Scientist: The target is bacterial ribosome-binding factor A.

Target sequence: MKPSRLERLEALVKEEVSDIILKMKDPRIKFVTVTDVTISKDVKYAKIFISIMGEEEEKKNSFSAIKGATGFIRTELAHRLEIRRIPELSFVLDDSIERGVRLANYIEKIVHSDES

Starting binder: MSKLARKILKLFKELLDDAINISLRRAKNATKEQKQIVEKFFLNDVAFKFNVFVAYVDAQPEMSEAEKEELKQELEDYWQFAKKEFARKLAAQ

All structures and binding effects discussed here are computed, not measured.

The first candidate changes binder Ile8 to Met, Gln34 to Arg and Phe48 to Trp. Ile8 touches target Val111, Gln34 meets Leu22, and Phe48 lies against Arg99, Gly100 and Leu103. Is it predicted to bind more strongly than the starting design, our reference?

Colleague: No, more weakly. Met8 and Trp48 keep their partners, but Arg34 leaves target Leu22, as does binder Ile37. Thinner cover of that hydrophobic side chain may contribute.

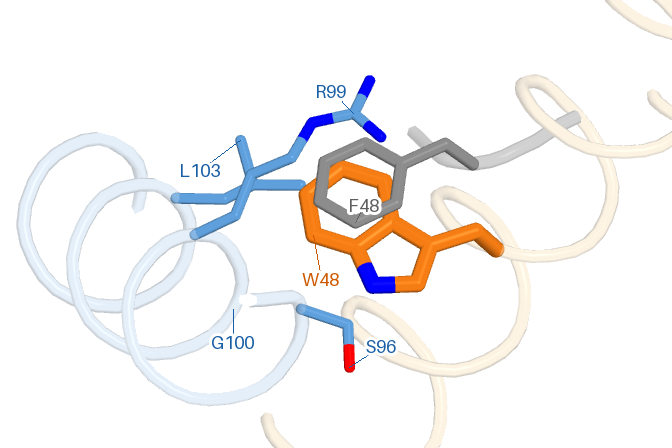
Phe48 to Trp, with the old side chain gray, the new one orange, and target Arg99, Gly100 and Leu103 blue. Throughout, dashed lines are the polar contacts of just the one model drawn; the text follows the consensus of the predictions, so the two can differ.

Scientist: Next are Asn29 to Leu, Glu33 to Asp, Phe41 to Met and Asn44 to Gln. Asn29 grazes target Lys23, Glu33 pairs with Lys30, Phe41 spans Phe31, Val32, Thr33 and Met53, and Asn44 touches Met53. How would modelled engagement change?

Colleague: It weakens. Leu29 reaches target Leu22, but Asp33, perhaps too short, loses the salt bridge. Met41 keeps only Phe31 and Met53, and Gln44 scarcely reaches Met53.

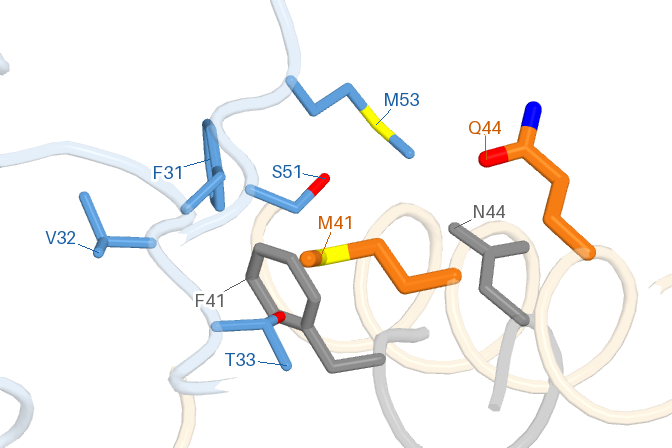
Phe41 to Met and Asn44 to Gln, with target Phe31, Val32, Thr33 and Met53.

Scientist: Should I expect a boost from Leu15 to Phe, Arg25 to Asn, Glu33 to Leu and Phe48 to Leu? Leu15 skims target Leu103 and Tyr106, Arg25 and Glu33 pair with Glu15 and Lys30, and Phe48 covers Arg99, Gly100 and Leu103.

Colleague: No, expect a decline. Phe15 fits more closely and Asn25 hydrogen-bonds to target Glu15, but both salt bridges go and Leu48 retains only Arg99. Those losses probably outweigh the gain.

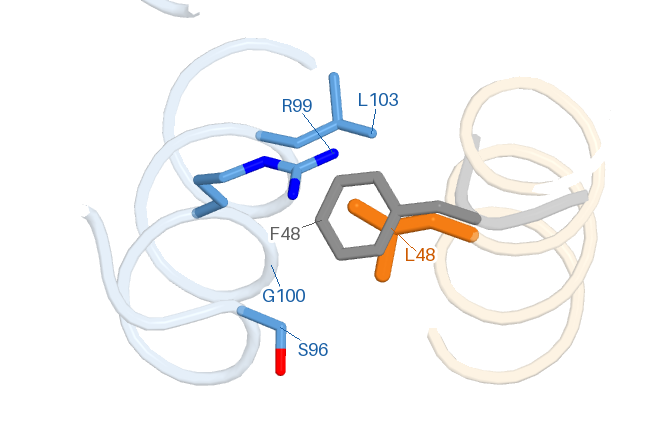
Phe48 to Leu, with target Arg99, Gly100 and Leu103.

Scientist: Do Leu11 to Phe, Leu15 to Thr, Arg26 to Asn and Ile37 to Val push predicted affinity up or down? Leu11 contacts target Tyr106, Ile107 and Ile110, Leu15 skims Leu103 and Tyr106, Arg26 meets Leu22, and Ile37 touches Leu22 and Phe31.

Colleague: Neither, it seems, so the reference stays. Thr15 and Asn26 make little contact, but Phe11 and Val37 preserve their hydrophobic contacts, which may suffice here.

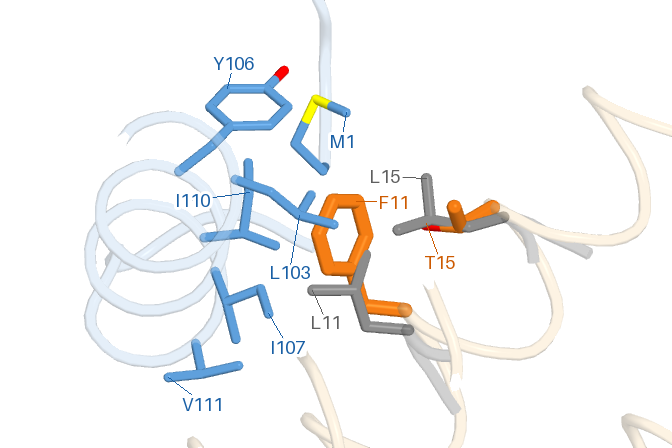
Leu11 to Phe and Leu15 to Thr, with target Leu103, Tyr106, Ile107 and Ile110.

Scientist: Take Leu11 to Phe, Arg26 to Ile and Tyr56 to Leu. Besides those contacts of Leu11 and Arg26, Tyr56 rests against target Ile107, Glu108 and Val111, hydrogen-bonding to Glu108. Is this a stronger binder in the model?

Colleague: No, weaker. Phe11 misses target Ile110, Ile26 shifts to Ser18, and Leu56 loses Val111 and the hydrogen bond. Binder Gln60 bonds to Glu108 instead, apparently without compensating.

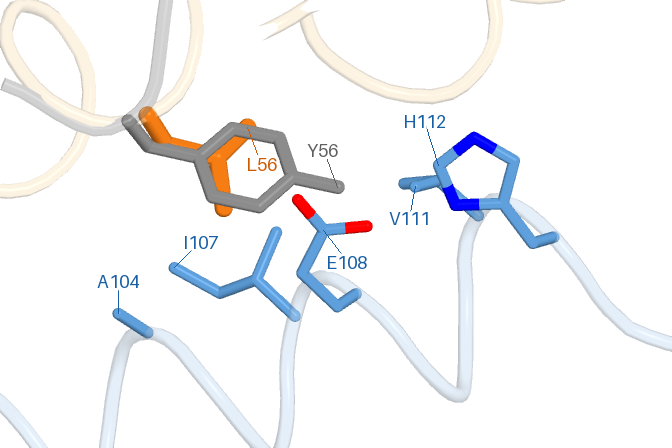
Tyr56 to Leu, with target Ile107, Glu108 and Val111.

Scientist: How would Leu11 to Glu, Lys40 to Glu, Phe53 to Gln and Tyr56 to Phe alter engagement? Lys40 touches target Met53, while the others all meet Ile107.

Colleague: It is predicted to weaken. Glu11 slides to target Ile110 and Val111, Glu40 hardly reaches Met53, and Phe56 lacks the hydroxyl for bonding to Glu108. Gln53 still meets Ile107, but polar groups probably suit that greasy patch poorly.

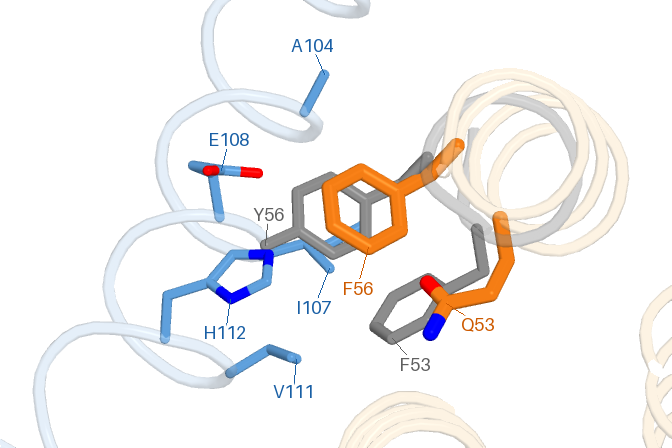
Tyr56 to Phe and Phe53 to Gln, with target Ile107, Glu108 and Val111.

Scientist: Should Lys7 to Ile, Glu33 to Lys, Phe48 to Val and Tyr56 to Phe boost binding? Lys7 touches target Val111 and hydrogen-bonds to its backbone and Ser113's. The others engage Lys30, the Gly100 patch and the Glu108 patch, respectively.

Colleague: No, expect a decline. Ile7 and Phe56 stay against the target but cannot form those hydrogen bonds. Val48 is probably too small to reach, Lys33 now shares target Lys30's charge, and binder Asp45 loses its salt bridge to Arg99.

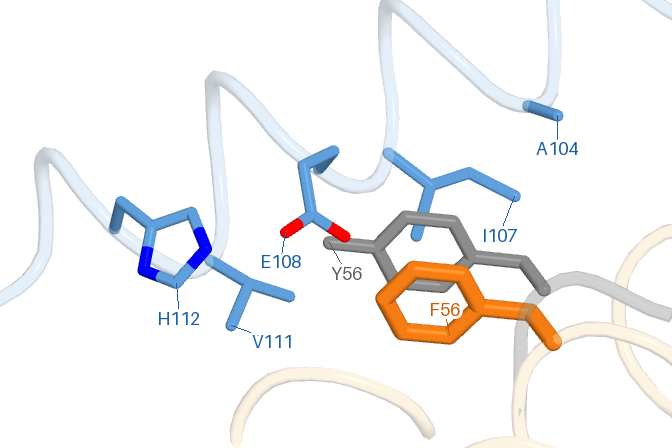
Tyr56 to Phe, with target Ile107, Glu108 and Val111.

Scientist: Which way does affinity move with Leu15 to Phe, Arg25 to Asn, Asp45 to Leu and Tyr56 to Phe? Leu15 skims target Leu103 and Tyr106, and the others make polar links to Glu15, Arg99 and Glu108, respectively.

Colleague: Far down, in the prediction. No reliable binding arrangement emerges, so the new contacts are unknown. Removing those polar links together is a plausible cause.

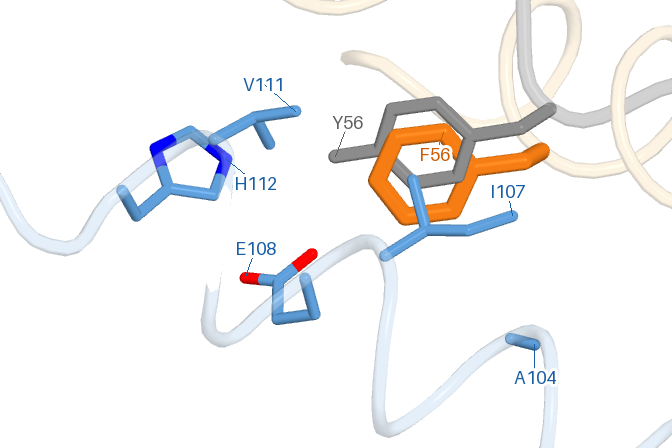
Tyr56 to Phe, with target Ile107, Glu108 and Val111.

Scientist: Consider Ile37 to Asp, Lys49 to Asn and Phe53 to Val. Ile37 touches target Leu22 and Phe31, Lys49 meets Leu103, and Phe53 meets Ile107. Is predicted binding stronger?

Colleague: No, weaker. Asn49 keeps its partner, but Val53 only brushes target Ile107, and binder Asp37, Gln34 and Val38 all lose Leu22. A carboxylate likely disrupts that hydrophobic cluster.

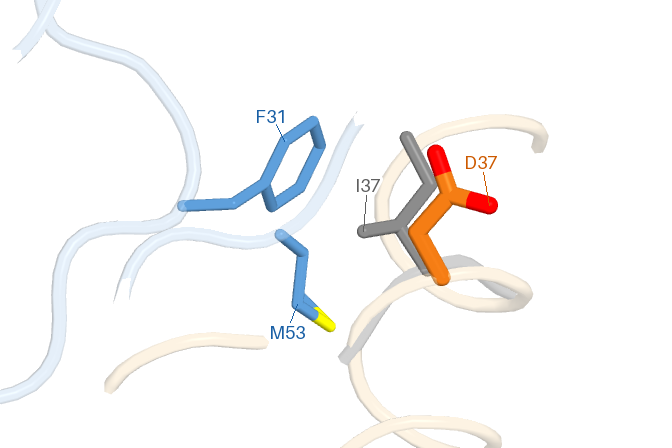
Ile37 to Asp, with target Phe31 and Met53 and the old binder laid onto the new pose.

Scientist: What do Glu39 to Tyr, Lys40 to Met, Asn44 to Glu and Val52 to Thr do to engagement? Glu39 has no stable partner, Lys40 and Asn44 touch target Met53, and Val52 meets Leu103 and Ala104.

Colleague: They strengthen it in the model, and this becomes the reference. Met40 adds target Phe31, and Glu44 forms a salt bridge with Arg99. Tyr39 makes no lasting contact, and Thr52 keeps only Leu103. The added packing and charge pairing are plausible reasons, though neither is isolated.

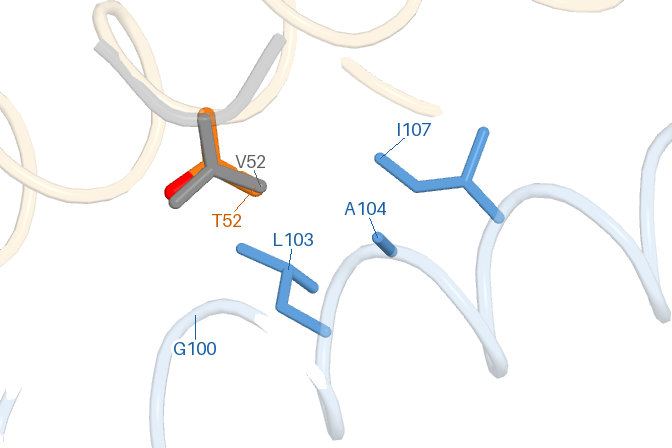
Val52 to Thr, with target Leu103 and Ala104.

Scientist: On that reference, should I expect gains from Ile37 to Val, Phe41 to Tyr and Phe48 to Thr? Ile37 meets target Leu22 and Phe31, Phe41 spans Phe31 to Thr33 plus Met53, and Phe48 covers Arg99, Gly100 and Leu103.

Colleague: No, expect a large decline. Val37 holds its contacts, but Tyr41 shifts to target Thr33 and Thr35. Thr48 only grazes Arg99, and binder Asp45 loses its bridge there. The interface's middle seems to loosen.

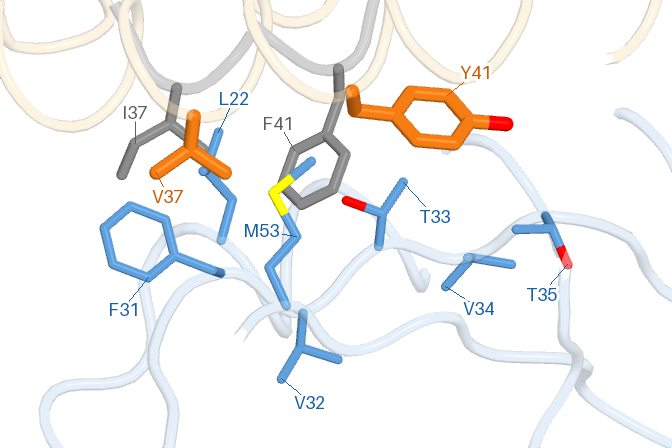
Phe41 to Tyr and Ile37 to Val, with target Leu22, Phe31, Thr33 and Thr35.

Scientist: Do Phe41 to His, Phe48 to Leu and Thr52 to Tyr send affinity up or down? The phenylalanines cover those same patches, and Thr52 touches target Leu103.

Colleague: Sharply down, as computed. His41 keeps only target Thr33, with a hydrogen bond. Leu48 hardly reaches Arg99, and binder Glu44 loses its bridge. Tyr52 touches Gly100 and Leu103 and bonds to Ser96's backbone, but apparently cannot replace what is lost.

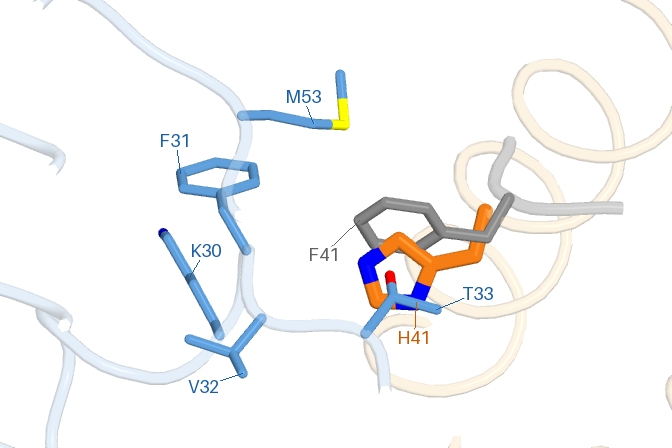
Phe41 to His, with target Phe31, Val32, Thr33 and Met53.

Scientist: Is a candidate with Leu11 to Asp, Gln34 to Glu, Phe48 to Tyr and Phe53 to Ile predicted to be stronger? Leu11 and Phe53 share target Ile107, Gln34 meets Leu22, and Phe48 covers the Gly100 patch.

Colleague: No, far weaker, with no trustworthy placement on the target. Putting acids against hydrophobic surfaces may be costly, but there are no contacts to confirm it.

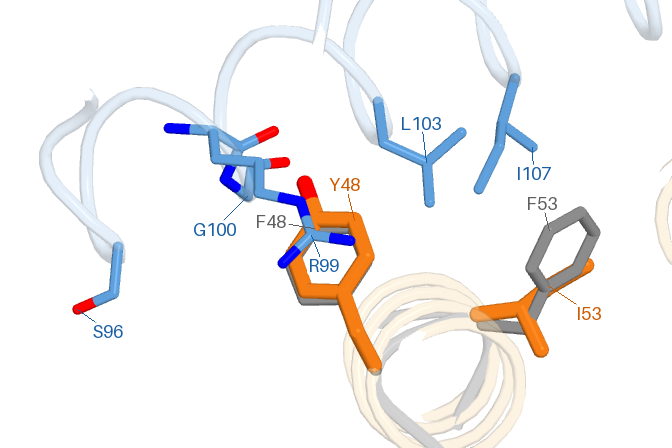
Phe48 to Tyr and Phe53 to Ile, laid onto the earlier design's pose, with target Arg99, Gly100, Leu103 and Ile107.

Scientist: How would Ile22 to Ala, Met40 to Leu and Gln80 to Glu affect engagement? Only Met40 has steady partners, target Phe31 and Met53.

Colleague: It is predicted to strengthen, making this the reference. Leu40 keeps both partners, Ala22 grazes target Glu15, and Glu80 has none. Binder Arg26 gains Ser18 and Ile37 gains Lys30. The fit may be snugger, but the contacts don't reveal which mutation helps.

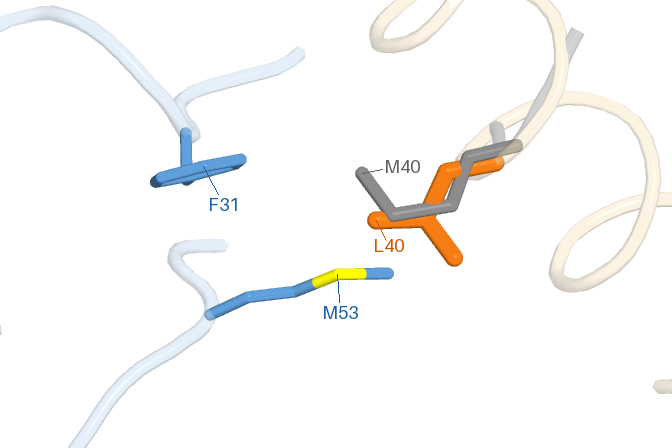
Met40 to Leu, with target Phe31 and Met53.

Scientist: Should Leu11 to Val, Arg26 to Tyr, Asp45 to Glu and Lys49 to Pro improve on that? Leu11 contacts the target's Ile107 patch, Arg26 meets Ser18 and Leu22, Asp45 pairs with Arg99, and Lys49 touches Leu103.

Colleague: No, expect a steep decline, and no dependable bound structure. Proline lacks the backbone hydrogen a helix needs, so Pro49 may distort the binder's second helix, though the others could contribute.

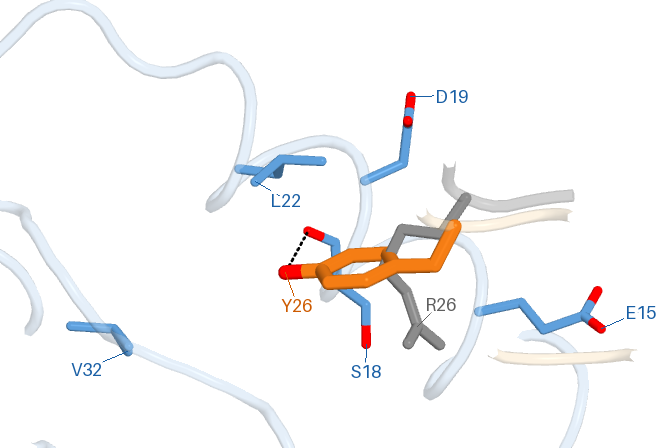
Arg26 to Tyr, with target Ser18 and Leu22.

Scientist: Where does predicted affinity go with Arg26 to Leu, Phe41 to Asn and Ala82 to Val? Arg26 meets target Ser18 and Leu22, Phe41 spans Phe31 to Thr33 plus Met53, and Ala82 has no steady partner.

Colleague: Neither direction, it seems, so the reference stands. Leu26 adds target Asp19, and Val82 makes no stable contact. Asn41 keeps Phe31 and hydrogen-bonds to Val32's backbone, which may offset the lost ring.

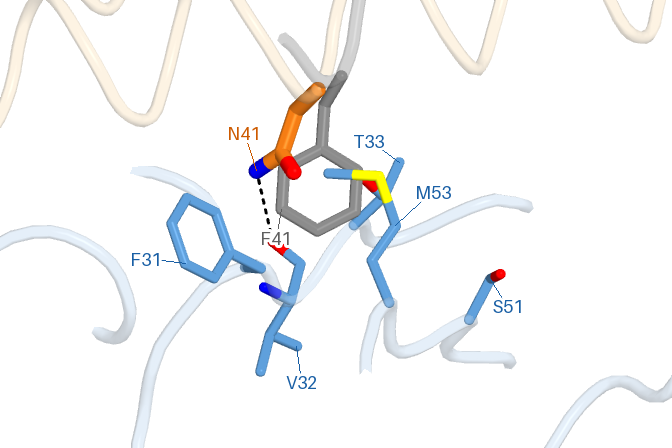
Phe41 to Asn, with target Phe31, Val32, Thr33 and Met53.

Scientist: Is modelled binding stronger with Lys7 to Gln, Ala22 to Met, Gln34 to Met and Phe53 to Val? Lys7 bonds to target Val111's backbone, Ala22 grazes Glu15, Gln34 meets Leu22, and Phe53 meets Ile107.

Colleague: No, much weaker. Met22 settles against target Glu15, but Gln7 loses the hydrogen bond, and Met34 and Val53 only skim their partners. Binder Leu11 also loses Tyr106, and Ile37 loses Leu22, suggesting both ends of the interface slacken.

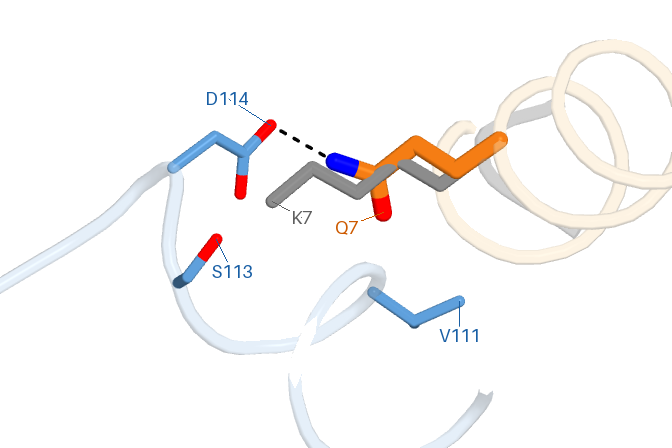
Lys7 to Gln, with target Val111, Ser113 and Asp114.

Scientist: Which design is best overall?

Colleague: The one carrying Ile22 to Ala, Glu39 to Tyr, Lys40 to Leu, Asn44 to Glu, Val52 to Thr and Gln80 to Glu. It is predicted to bind far better than the start, with a confidently modelled interface.

Its sequence: MSKLARKILKLFKELLDDAINASLRRAKNATKEQKQIVYLFFLEDVAFKFNTFVAYVDAQPEMSEAEKEELKQELEDYWEFAKKEFARKLAAQ

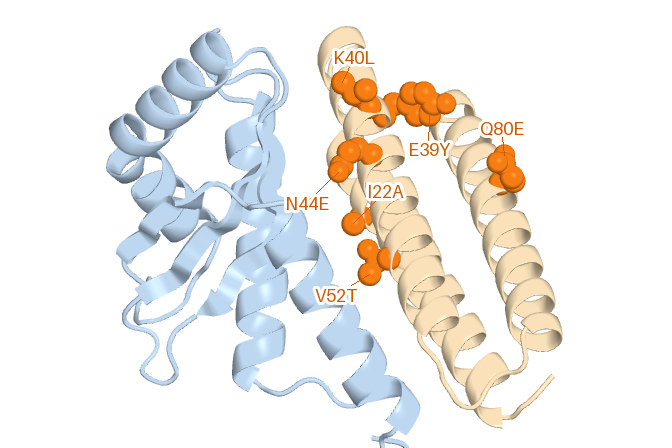
The final complex, with the target pale blue, the binder pale orange and side chains differing from the start as orange spheres.

Scientist: What does this target want from a binder?

Colleague: The predictions favor hydrophobic coverage supported by polar links, though mutations always come in groups, so individual roles are inferred. Along the target's helix from Arg99 to Val111, they favor binder Phe48, Phe53 and Tyr56, and a large nonpolar residue at 11. Every candidate replacing one of those aromatics fares worse.

Around target Leu22, Phe31 and Met53, they favor nonpolar side chains at binder 37 and 40, with Gln34 and Val38 alongside. Phe41 fits there, although a candidate with Asn holds level, and position 26 tolerates some variety.

They also favor binder Glu44 and Asp45 facing target Arg99, Arg25 facing Glu15, Glu33 facing Lys30, and Lys7 bonding to Val111's backbone. They argue against acids at binder 11 or 37, smaller side chains at 48 or 53, losing Tyr56's hydroxyl, and proline within the second helix.